# Fitting a minibinder to a Chitinophaga HPt domain

How do you cover a greasy patch of protein when polar groups run right through it? On this HPt domain-containing protein from Chitinophaga, the helices of the site mix leucine, isoleucine, valine and tryptophan with tyrosine, histidine, asparagine and arginine. A binder has to shelter the hydrocarbon without stranding groups that need hydrogen bonds. All the structures and binding effects here come from computation, and none has been measured.

The target: MISIPFDERLDTAILNRVYAGNAQYAEHIFAHYLEGIDQYLTQITVSMKNCDYKQGAITSHLLVNWMNGVGLTELQPILKTMEEQFQQGKKEDLPQSLAALTAAEKEKRPIVEAQHIRLQELLSMR

The starting design, an 88-residue minibinder: NNDDEELYKEEVELKKEAKEYLEYIRKVEEEVTNEKVKSLLKQFIEKLTDLIEKIEEAGEVDKDLLQDLEIVLSMAIMFVINWKKKNQ

Modelled complex:
Amino acid sequence: MISIPFDERLDTAILNRVYAGNAQYAEHIFAHYLEGIDQYLTQITVSMKNCDYKQGAITSHLLVNWMNGVGLTELQPILKTMEEQFQQGKKEDLPQSLAALTAAEKEKRPIVEAQHIRLQELLSMR
Amino acid sequence: NNDDEELYKEEVELKKEAKEYLEYIRKVEEEVTNEKVKSLLKQFIEKLTDLIEKIEEAGEVDKDLLQDLEIVLSMAIMFVINWKKKNQ
Repeated sequence: MISIPFDERLDTAILNRVYAGNAQYAEHIFAHYLEGIDQYLTQITVSMKNCDYKQGAITSHLLVNWMNGVGLTELQPILKTMEEQFQQGKKEDLPQSLAALTAAEKEKRPIVEAQHIRLQELLSMR
Repeated sequence: NNDDEELYKEEVELKKEAKEYLEYIRKVEEEVTNEKVKSLLKQFIEKLTDLIEKIEEAGEVDKDLLQDLEIVLSMAIMFVINWKKKNQ
């Protein structure tokens, strides 16, 4: 199997399993993540502010798996904690968890951006 | 043991959710005219189908297969939600 050259700072074991060398599929998912991630973080913020704990938990659950899908598995503990906080209605803890998630994602986003560019370069060589 | 029982329950629930969503996303794919979106939906359908089949063929609960199914299912759900917002 020919592997996509994934950045070592991402979880390459998951990326190789999920994409299985399909660079077009990977490029599309990475592009969609980058286009939408700020909106999804805003959705979590709105759920927190409106005390919509069921929606917040649902969005957190989906987002942990989407971040895993771009190889950001190191953020999983923050998102799992936040999902539990939503499920338990722990309103006072959510702002700190959301701030930690947002800061960590901002720090890691350039790695996802670089990987996306590499995927686009790979596809243009076909 | 209790961890194995919890994992099996998770497998059963996840398979059910994935199968139900697969029926839904097939209908969405049939209605979509944008070829790039349609192609991605077809890839979600193929991957979900393949993962469900592998999970059912496994002799024991496979944590990697469950993780992969959760990832692909979550990505499909979020993609469709976003696509529908753009096309309201």

The binder meets the site with its second helix, including Leu40 to Lys47, and its third, including Asp64 to Phe79. Each round mutates the binder's baseline, the best design so far.

## Round 1: Positions 36, 40, 43 and 70

Valine in place of Lys36, isoleucine in place of Leu40, lysine in place of Gln43 and asparagine in place of Glu70 are together predicted to reduce affinity. Ile40 keeps the target's His28 but loses its Tyr25, and the shorter Asn70 gives up a hydrogen bond to the target's His61. Contacts at binder positions 36 and 43 hardly change, so the two losses are the likelier causes.

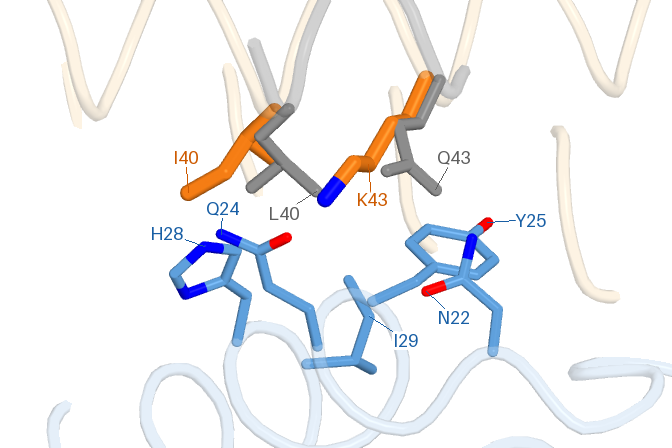
Isoleucine in place of Leu40 and lysine in place of Gln43 near the target's Tyr25 and His28, with old side chains gray, new ones orange and target residues blue. Each close-up shows one of several predicted models, with close polar atoms joined by dashes; the text follows the consensus of the predictions, so the two can differ.

## Round 2: Position 40

Isoleucine in place of Leu40, taken alone, reduces predicted binding. Again the side chain touches the target's His28 but misses Tyr25. Isoleucine is as greasy as leucine but branches nearer the backbone, which suggests that shape matters here.

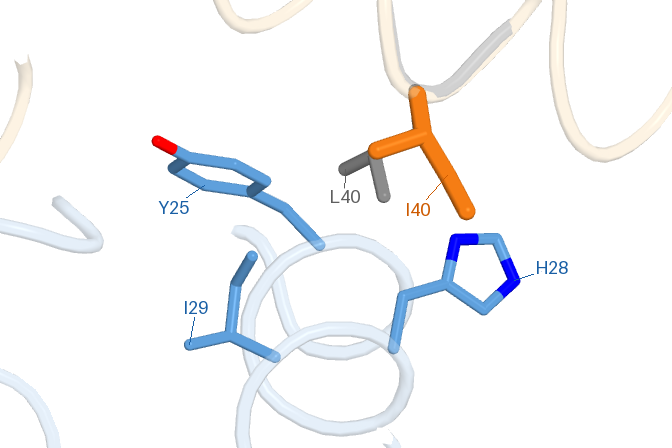
Isoleucine in place of Leu40, with the target's Tyr25, His28 and Ile29.

## Round 3: Positions 43 and 70

The predicted effect of proline in place of Gln43 and arginine in place of Glu70 is strongly detrimental. Pro43 still meets the target's Tyr25, but proline lacks the backbone NH that a helix relies on and may distort it. Arg70 reverses the charge and trades the hydrogen bond to the target's His61 for contact with Asn65. The binder also loses contacts elsewhere, with the target's Tyr25, Arg17 and Leu62.

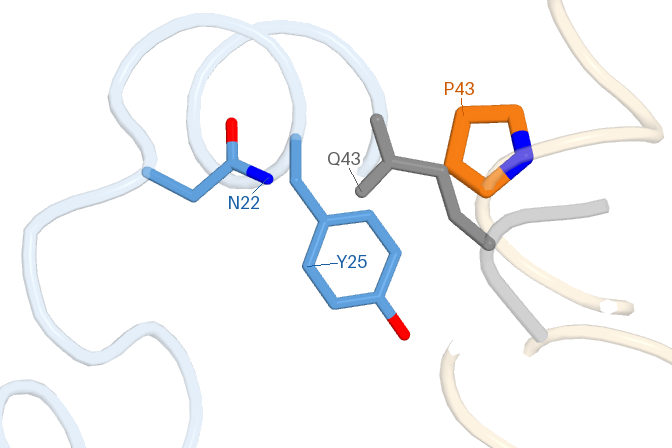
Proline in place of Gln43, with the target's Asn22 and Tyr25.

## Round 4: Positions 40, 64, 77 and 79

With glutamine in place of Leu40, lysine in place of Asp64, valine in place of Ile77 and tyrosine in place of Phe79, the variant performs worse than the baseline in the model. Gln40 hydrogen-bonds to the target's His28 but leaves Tyr25. Lys64 puts a positive charge beside the target's Arg17, and the smaller Val77 only grazes its Leu62. Tyr79 adds contact with His28, but the gains evidently fall short of the losses.

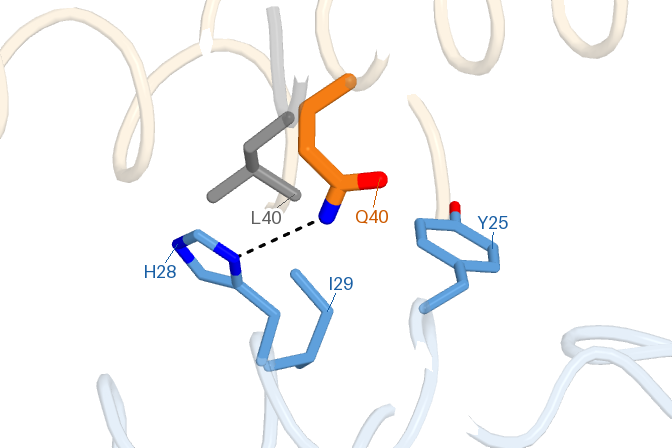
Glutamine in place of Leu40, with the target's Tyr25, His28 and Ile29.

## Round 5: Positions 36, 47, 74 and 85

Serine in place of Lys36, leucine in place of Lys47, glutamine in place of Ser74 and serine in place of Lys85 give a much looser predicted grip. Leu47 cannot make the lysine's hydrogen bond to the backbone of the target's Val18. Gln74 loses the serine's hydrogen bond to the target's Asn65 and its contact with Leu62, perhaps for lack of room. The lysines at 36 and 85 were only marginal contacts. None of these mutations is kept.

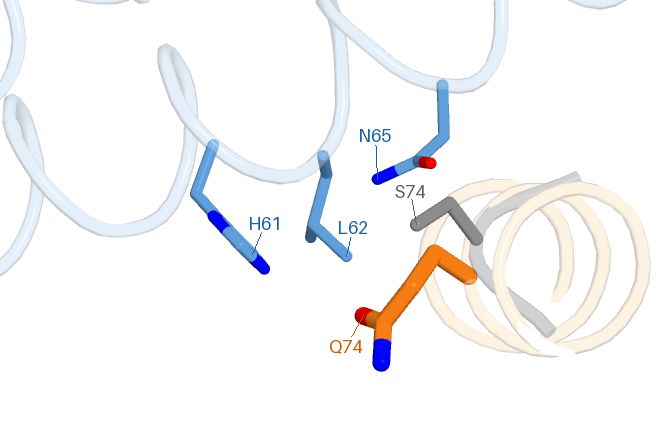
Glutamine in place of Ser74, with the target's His61, Leu62 and Asn65.

## Round 6: Positions 47 and 75

Asparagine in place of Lys47 and phenylalanine in place of Met75 are predicted to enhance affinity. Asn47 exchanges the bond to the target's Val18 backbone for one to Tyr25. Where the methionine touched the target's Ile29 and Trp66, the broad ring of Phe75 also reaches Val18, Tyr19 and Gly69, apparently filling a hydrophobic hollow. The credit cannot be divided, and both mutations enter the baseline.

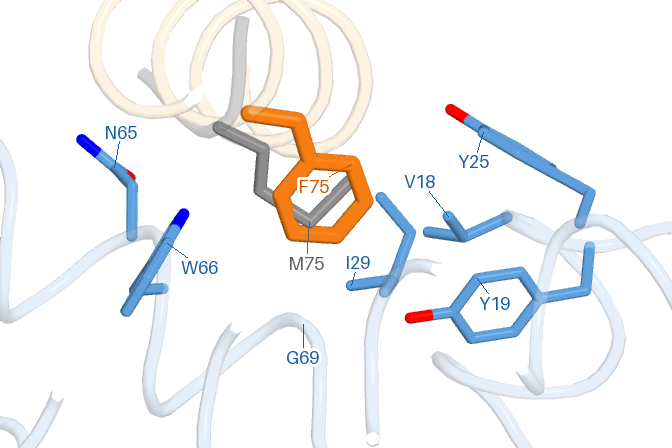
Phenylalanine in place of Met75, among the target's Val18, Tyr19, Ile29, Trp66 and Gly69.

## Round 7: Position 82

Aspartate in place of Asn82 improves predicted binding. Near the end of the third helix, the asparagine only brushed the target's His32, Gln39 and Tyr40. Aspartate is nearly the same size, but hydrogen-bonds to His32 and Tyr40 and rests against the tyrosine. A carboxylate is a strong acceptor, which probably suits these two donors. Asp82 joins the baseline.

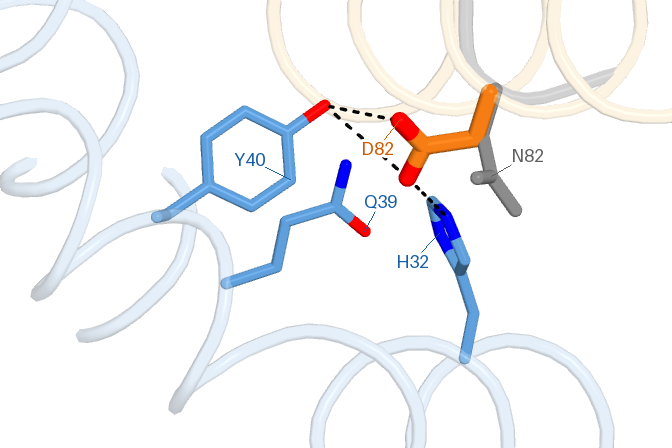
Aspartate in place of Asn82, with the target's His32, Gln39 and Tyr40.

## Round 8: Positions 71 and 77

The computed effect of phenylalanine in place of Ile71 and leucine in place of Ile77 is severely detrimental. In the baseline, Ile71 nestles among the target's Val18, Asn65 and Asn68, while Ile77 meets its Leu62. A ring at 71 may be too bulky, but the variant cannot be placed reliably on the target, so that remains a guess.

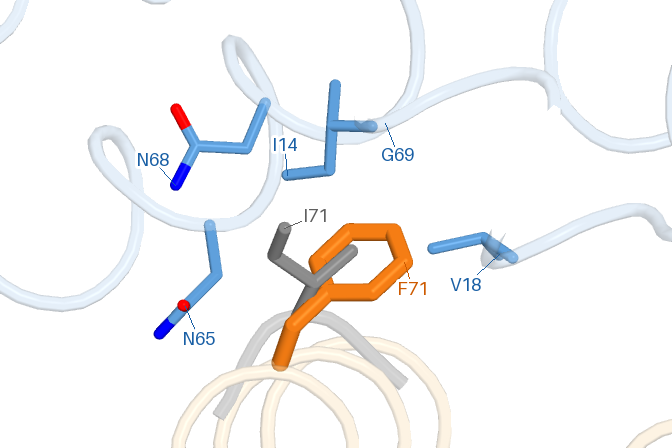
Phenylalanine in place of Ile71, with the target's Ile14, Val18, Asn65 and Asn68.

## Round 9: Position 68

With tryptophan in place of Asp68, the variant is predicted to perform far worse than the baseline. The mutation removes a third-helix salt bridge to the target's Arg17 and introduces the largest side chain available. No dependable binding arrangement emerges, so lost charge and added bulk cannot be told apart.

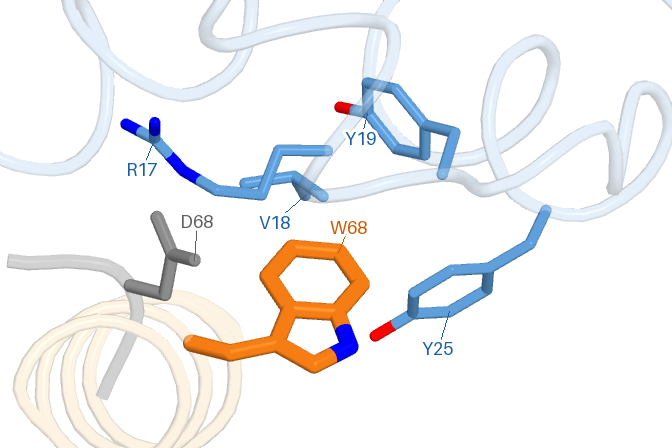
Tryptophan in place of Asp68, with the target's Arg17, Val18, Tyr19 and Tyr25.

## Round 10: Position 75

Glutamine in place of Phe75 leaves the modelled grip about as tight as before. Of the ring's packing partners only the target's Ile29 remains, but the amide hydrogen-bonds to its Tyr19 and Tyr25. Those hydroxyls seem to let a polar residue pay its way in this hollow. The baseline keeps phenylalanine.

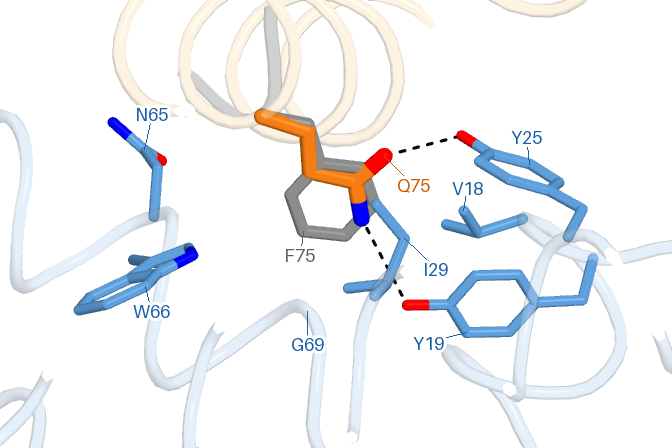
Glutamine in place of Phe75, with the target's Tyr19, Tyr25 and Ile29.

## Round 11: Positions 68, 70, 75 and 78

Glutamine in place of Asp68, serine in place of Glu70, leucine in place of Phe75 and glutamate in place of Met78 are predicted to reduce affinity sharply. The salt bridge to the target's Arg17 goes, as do the hydrogen bonds from binder position 70 to its His61 and Asn65. Leu75 retains only the target's Trp66 and Gly69. Glu78 bonds to the target's Tyr40 but sets a charge against Leu62 and Trp66, which is probably costly.

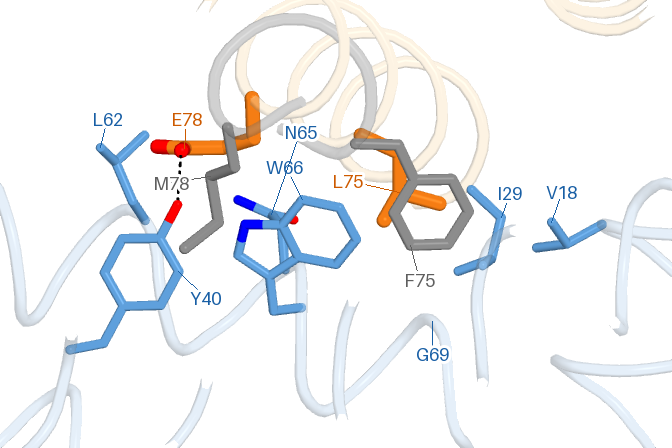
Leucine in place of Phe75 and glutamate in place of Met78, with the target's Tyr40, Leu62, Trp66 and Gly69.

## Round 12: Positions 44 and 81

Aspartate in place of Phe44 and valine in place of Ile81 weaken computed binding. The phenylalanine lay against the target's Tyr25 and Ile29. Asp44 offers Tyr25 a hydrogen bond instead, while the binder's Asn47 loses its own bond to that residue. Binder position 81 stays peripheral, so the missing ring is the likelier cause.

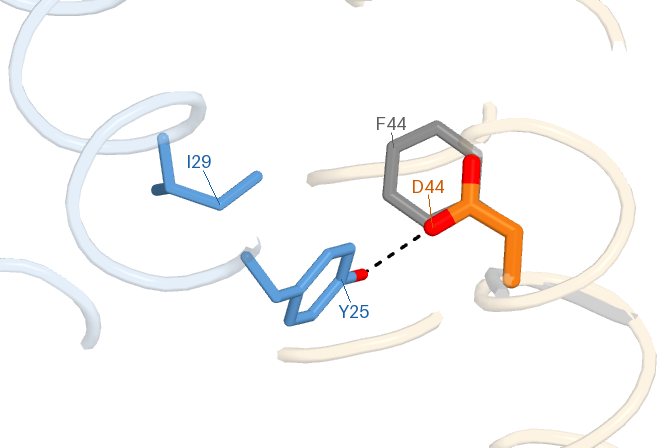
Aspartate in place of Phe44, with the target's Tyr25 and Ile29.

## Round 13: Positions 64 and 86

The predicted effect of asparagine in place of Asp64 and proline in place of Lys86 is unfavorable. Asn64 still touches the target's Arg17, and Pro86 loses only a glancing contact with its Glu35, so the contacts explain little. Weaker charge attraction or a disturbed end to the third helix could be responsible.

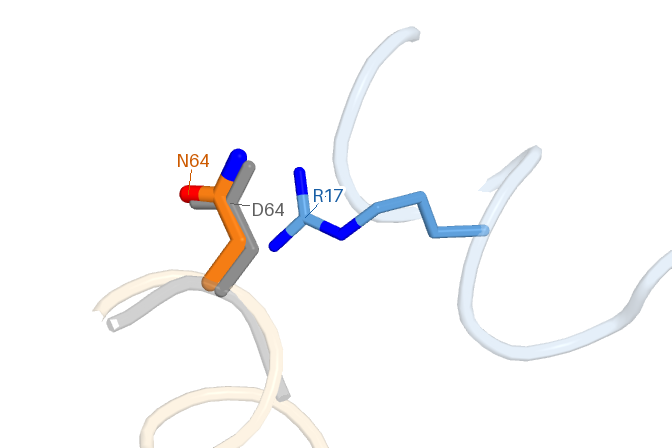
Asparagine in place of Asp64, beside the target's Arg17.

## Round 14: Position 40

With valine in place of Leu40, the variant fares far worse than the baseline in the model. Like isoleucine and glutamine, valine keeps the target's His28 and loses Tyr25. Being shorter than leucine and branched beside the backbone, it probably fills this space poorly.

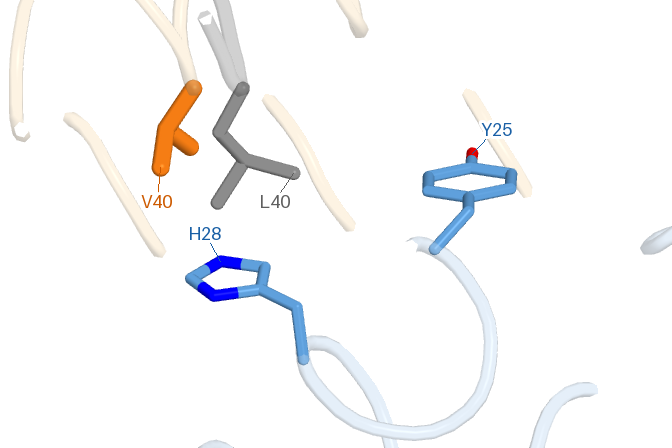
Valine in place of Leu40, with the target's Tyr25 and His28.

## Round 15: Positions 67 and 71

Isoleucine in place of Gln67 and leucine in place of Ile71 loosen the predicted grip considerably. Ile67 cannot hydrogen-bond to the target's Arg17 as the glutamine did. Leu71 leaves the target's Asn65 and reaches Ile14 and Gly69, while the binder's Phe75 loses the target's Val18 and Tyr19. A new shape at one position may be unseating its neighbor a turn away.

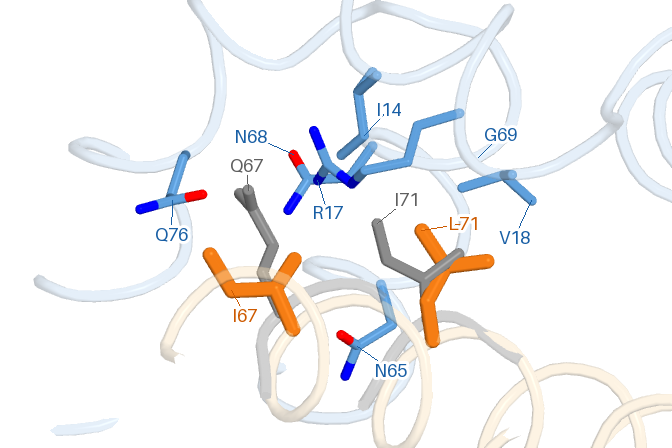
Isoleucine in place of Gln67 and leucine in place of Ile71, with the target's Ile14, Arg17, Val18 and Asn65.

## Round 16: Position 44

Histidine in place of Phe44 is predicted to preserve affinity. It loses the target's Ile29, but keeps a ring against Tyr25 and adds a hydrogen bond to His28. The binder's Leu40 and Asn47 let go of Tyr25 as Phe75 picks it up, so those contacts can apparently be compensated. Phe44 stays in the baseline.

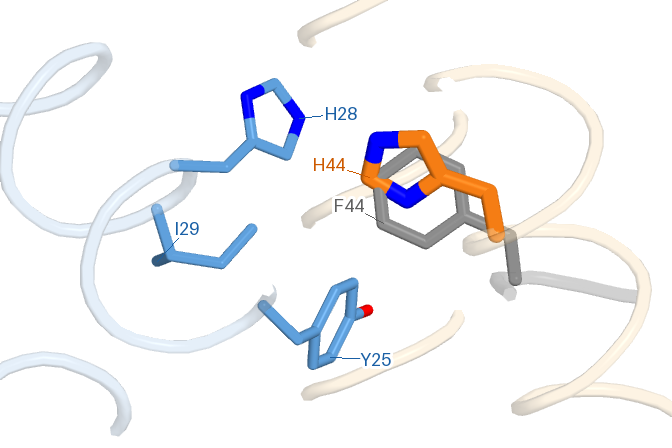
Histidine in place of Phe44, with the target's Tyr25, His28 and Ile29.

## Round 17: Positions 71, 72, 78 and 82

Histidine in place of Ile71, isoleucine in place of Val72, and serine in place of both Met78 and Asp82 greatly reduce predicted binding. The model finds no convincing way to seat this variant. Plausibly too much goes at once: Ile71's fit against the target's Val18, Met78's cover of its Leu62 and Trp66, and Asp82's bonds to its His32 and Tyr40.

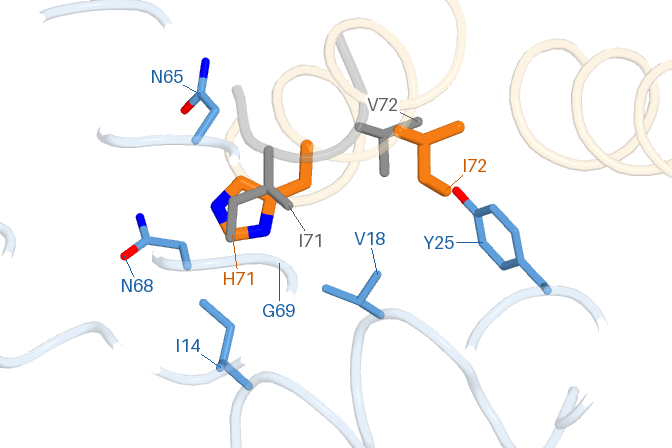
Histidine in place of Ile71 and isoleucine in place of Val72, with the target's Val18, Tyr25, Asn65 and Asn68.

## Round 18: Positions 68, 72, 79 and 81

The computed effect of isoleucine in place of Asp68, histidine in place of Val72, tyrosine in place of Phe79 and asparagine in place of Ile81 is favorable. Ile68 gives up the salt bridge and lies against the target's Arg17 and Val18, so a charge there appears dispensable. Val72 scarcely reached the target's Tyr25, whereas His72 presses against both Tyr25 and Val18, hydrogen-bonding to the tyrosine and the valine's backbone. Tyr79 keeps the target's His32, and Asn81 makes no lasting contact. His72 looks important, but no variant isolates it. All four mutations are kept.

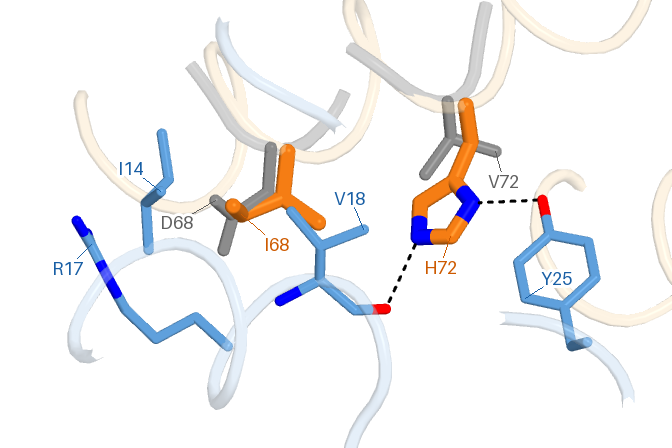
Isoleucine in place of Asp68 and histidine in place of Val72, with the target's Ile14, Arg17, Val18 and Tyr25.

## What this target wants

The best design combines the mutations of rounds 6, 7 and 18. Its interface is confidently modelled, and it is predicted to bind far better than the start.

Its sequence: NNDDEELYKEEVELKKEAKEYLEYIRKVEEEVTNEKVKSLLKQFIENLTDLIEKIEEAGEVDKDLLQILEIHLSFAIMYVNDWKKKNQ

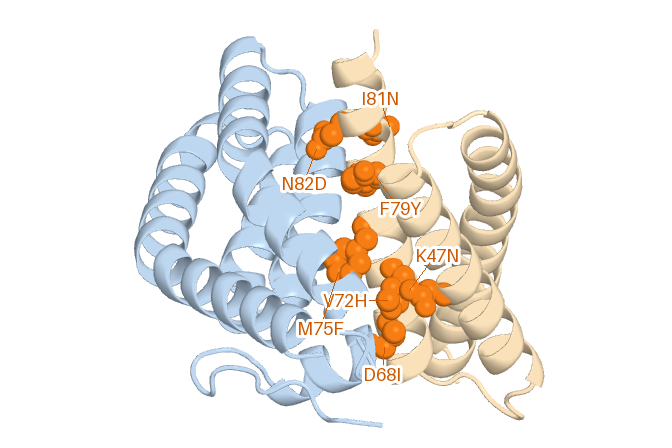
The final complex, with the target pale blue, the binder pale orange and side chains that differ from the start as orange spheres.

The predictions favor a closely fitted hydrophobic core on the binder's third helix: Ile71 against the target's Val18, Phe75 between its Val18, Ile29 and Trp66, and Ile77 and Met78 over its Leu62. Glutamine is tolerated at 75, where it finds tyrosines to bond with. On the second helix, they favor leucine at 40 and a ring at 44, phenylalanine or histidine, facing the target's Tyr25.

Around that core, the favored polar groups have definite partners. The clearest case is the binder's Asp82, which meets the target's His32 and Tyr40. With less direct evidence, Asn47 and His72 serve the target's Tyr25, Glu70 its His61, and the small Ser74 its Asn65. Beside the target's Arg17, the best design uses Asp64 for a salt bridge and Ile68 for packing.

The predictions argue most directly against isoleucine or valine at binder position 40 and tryptophan at 68. Combined mutations also suggest avoiding helical prolines, a reshaped side chain at 71, and charged or very small residues at 44 and 78.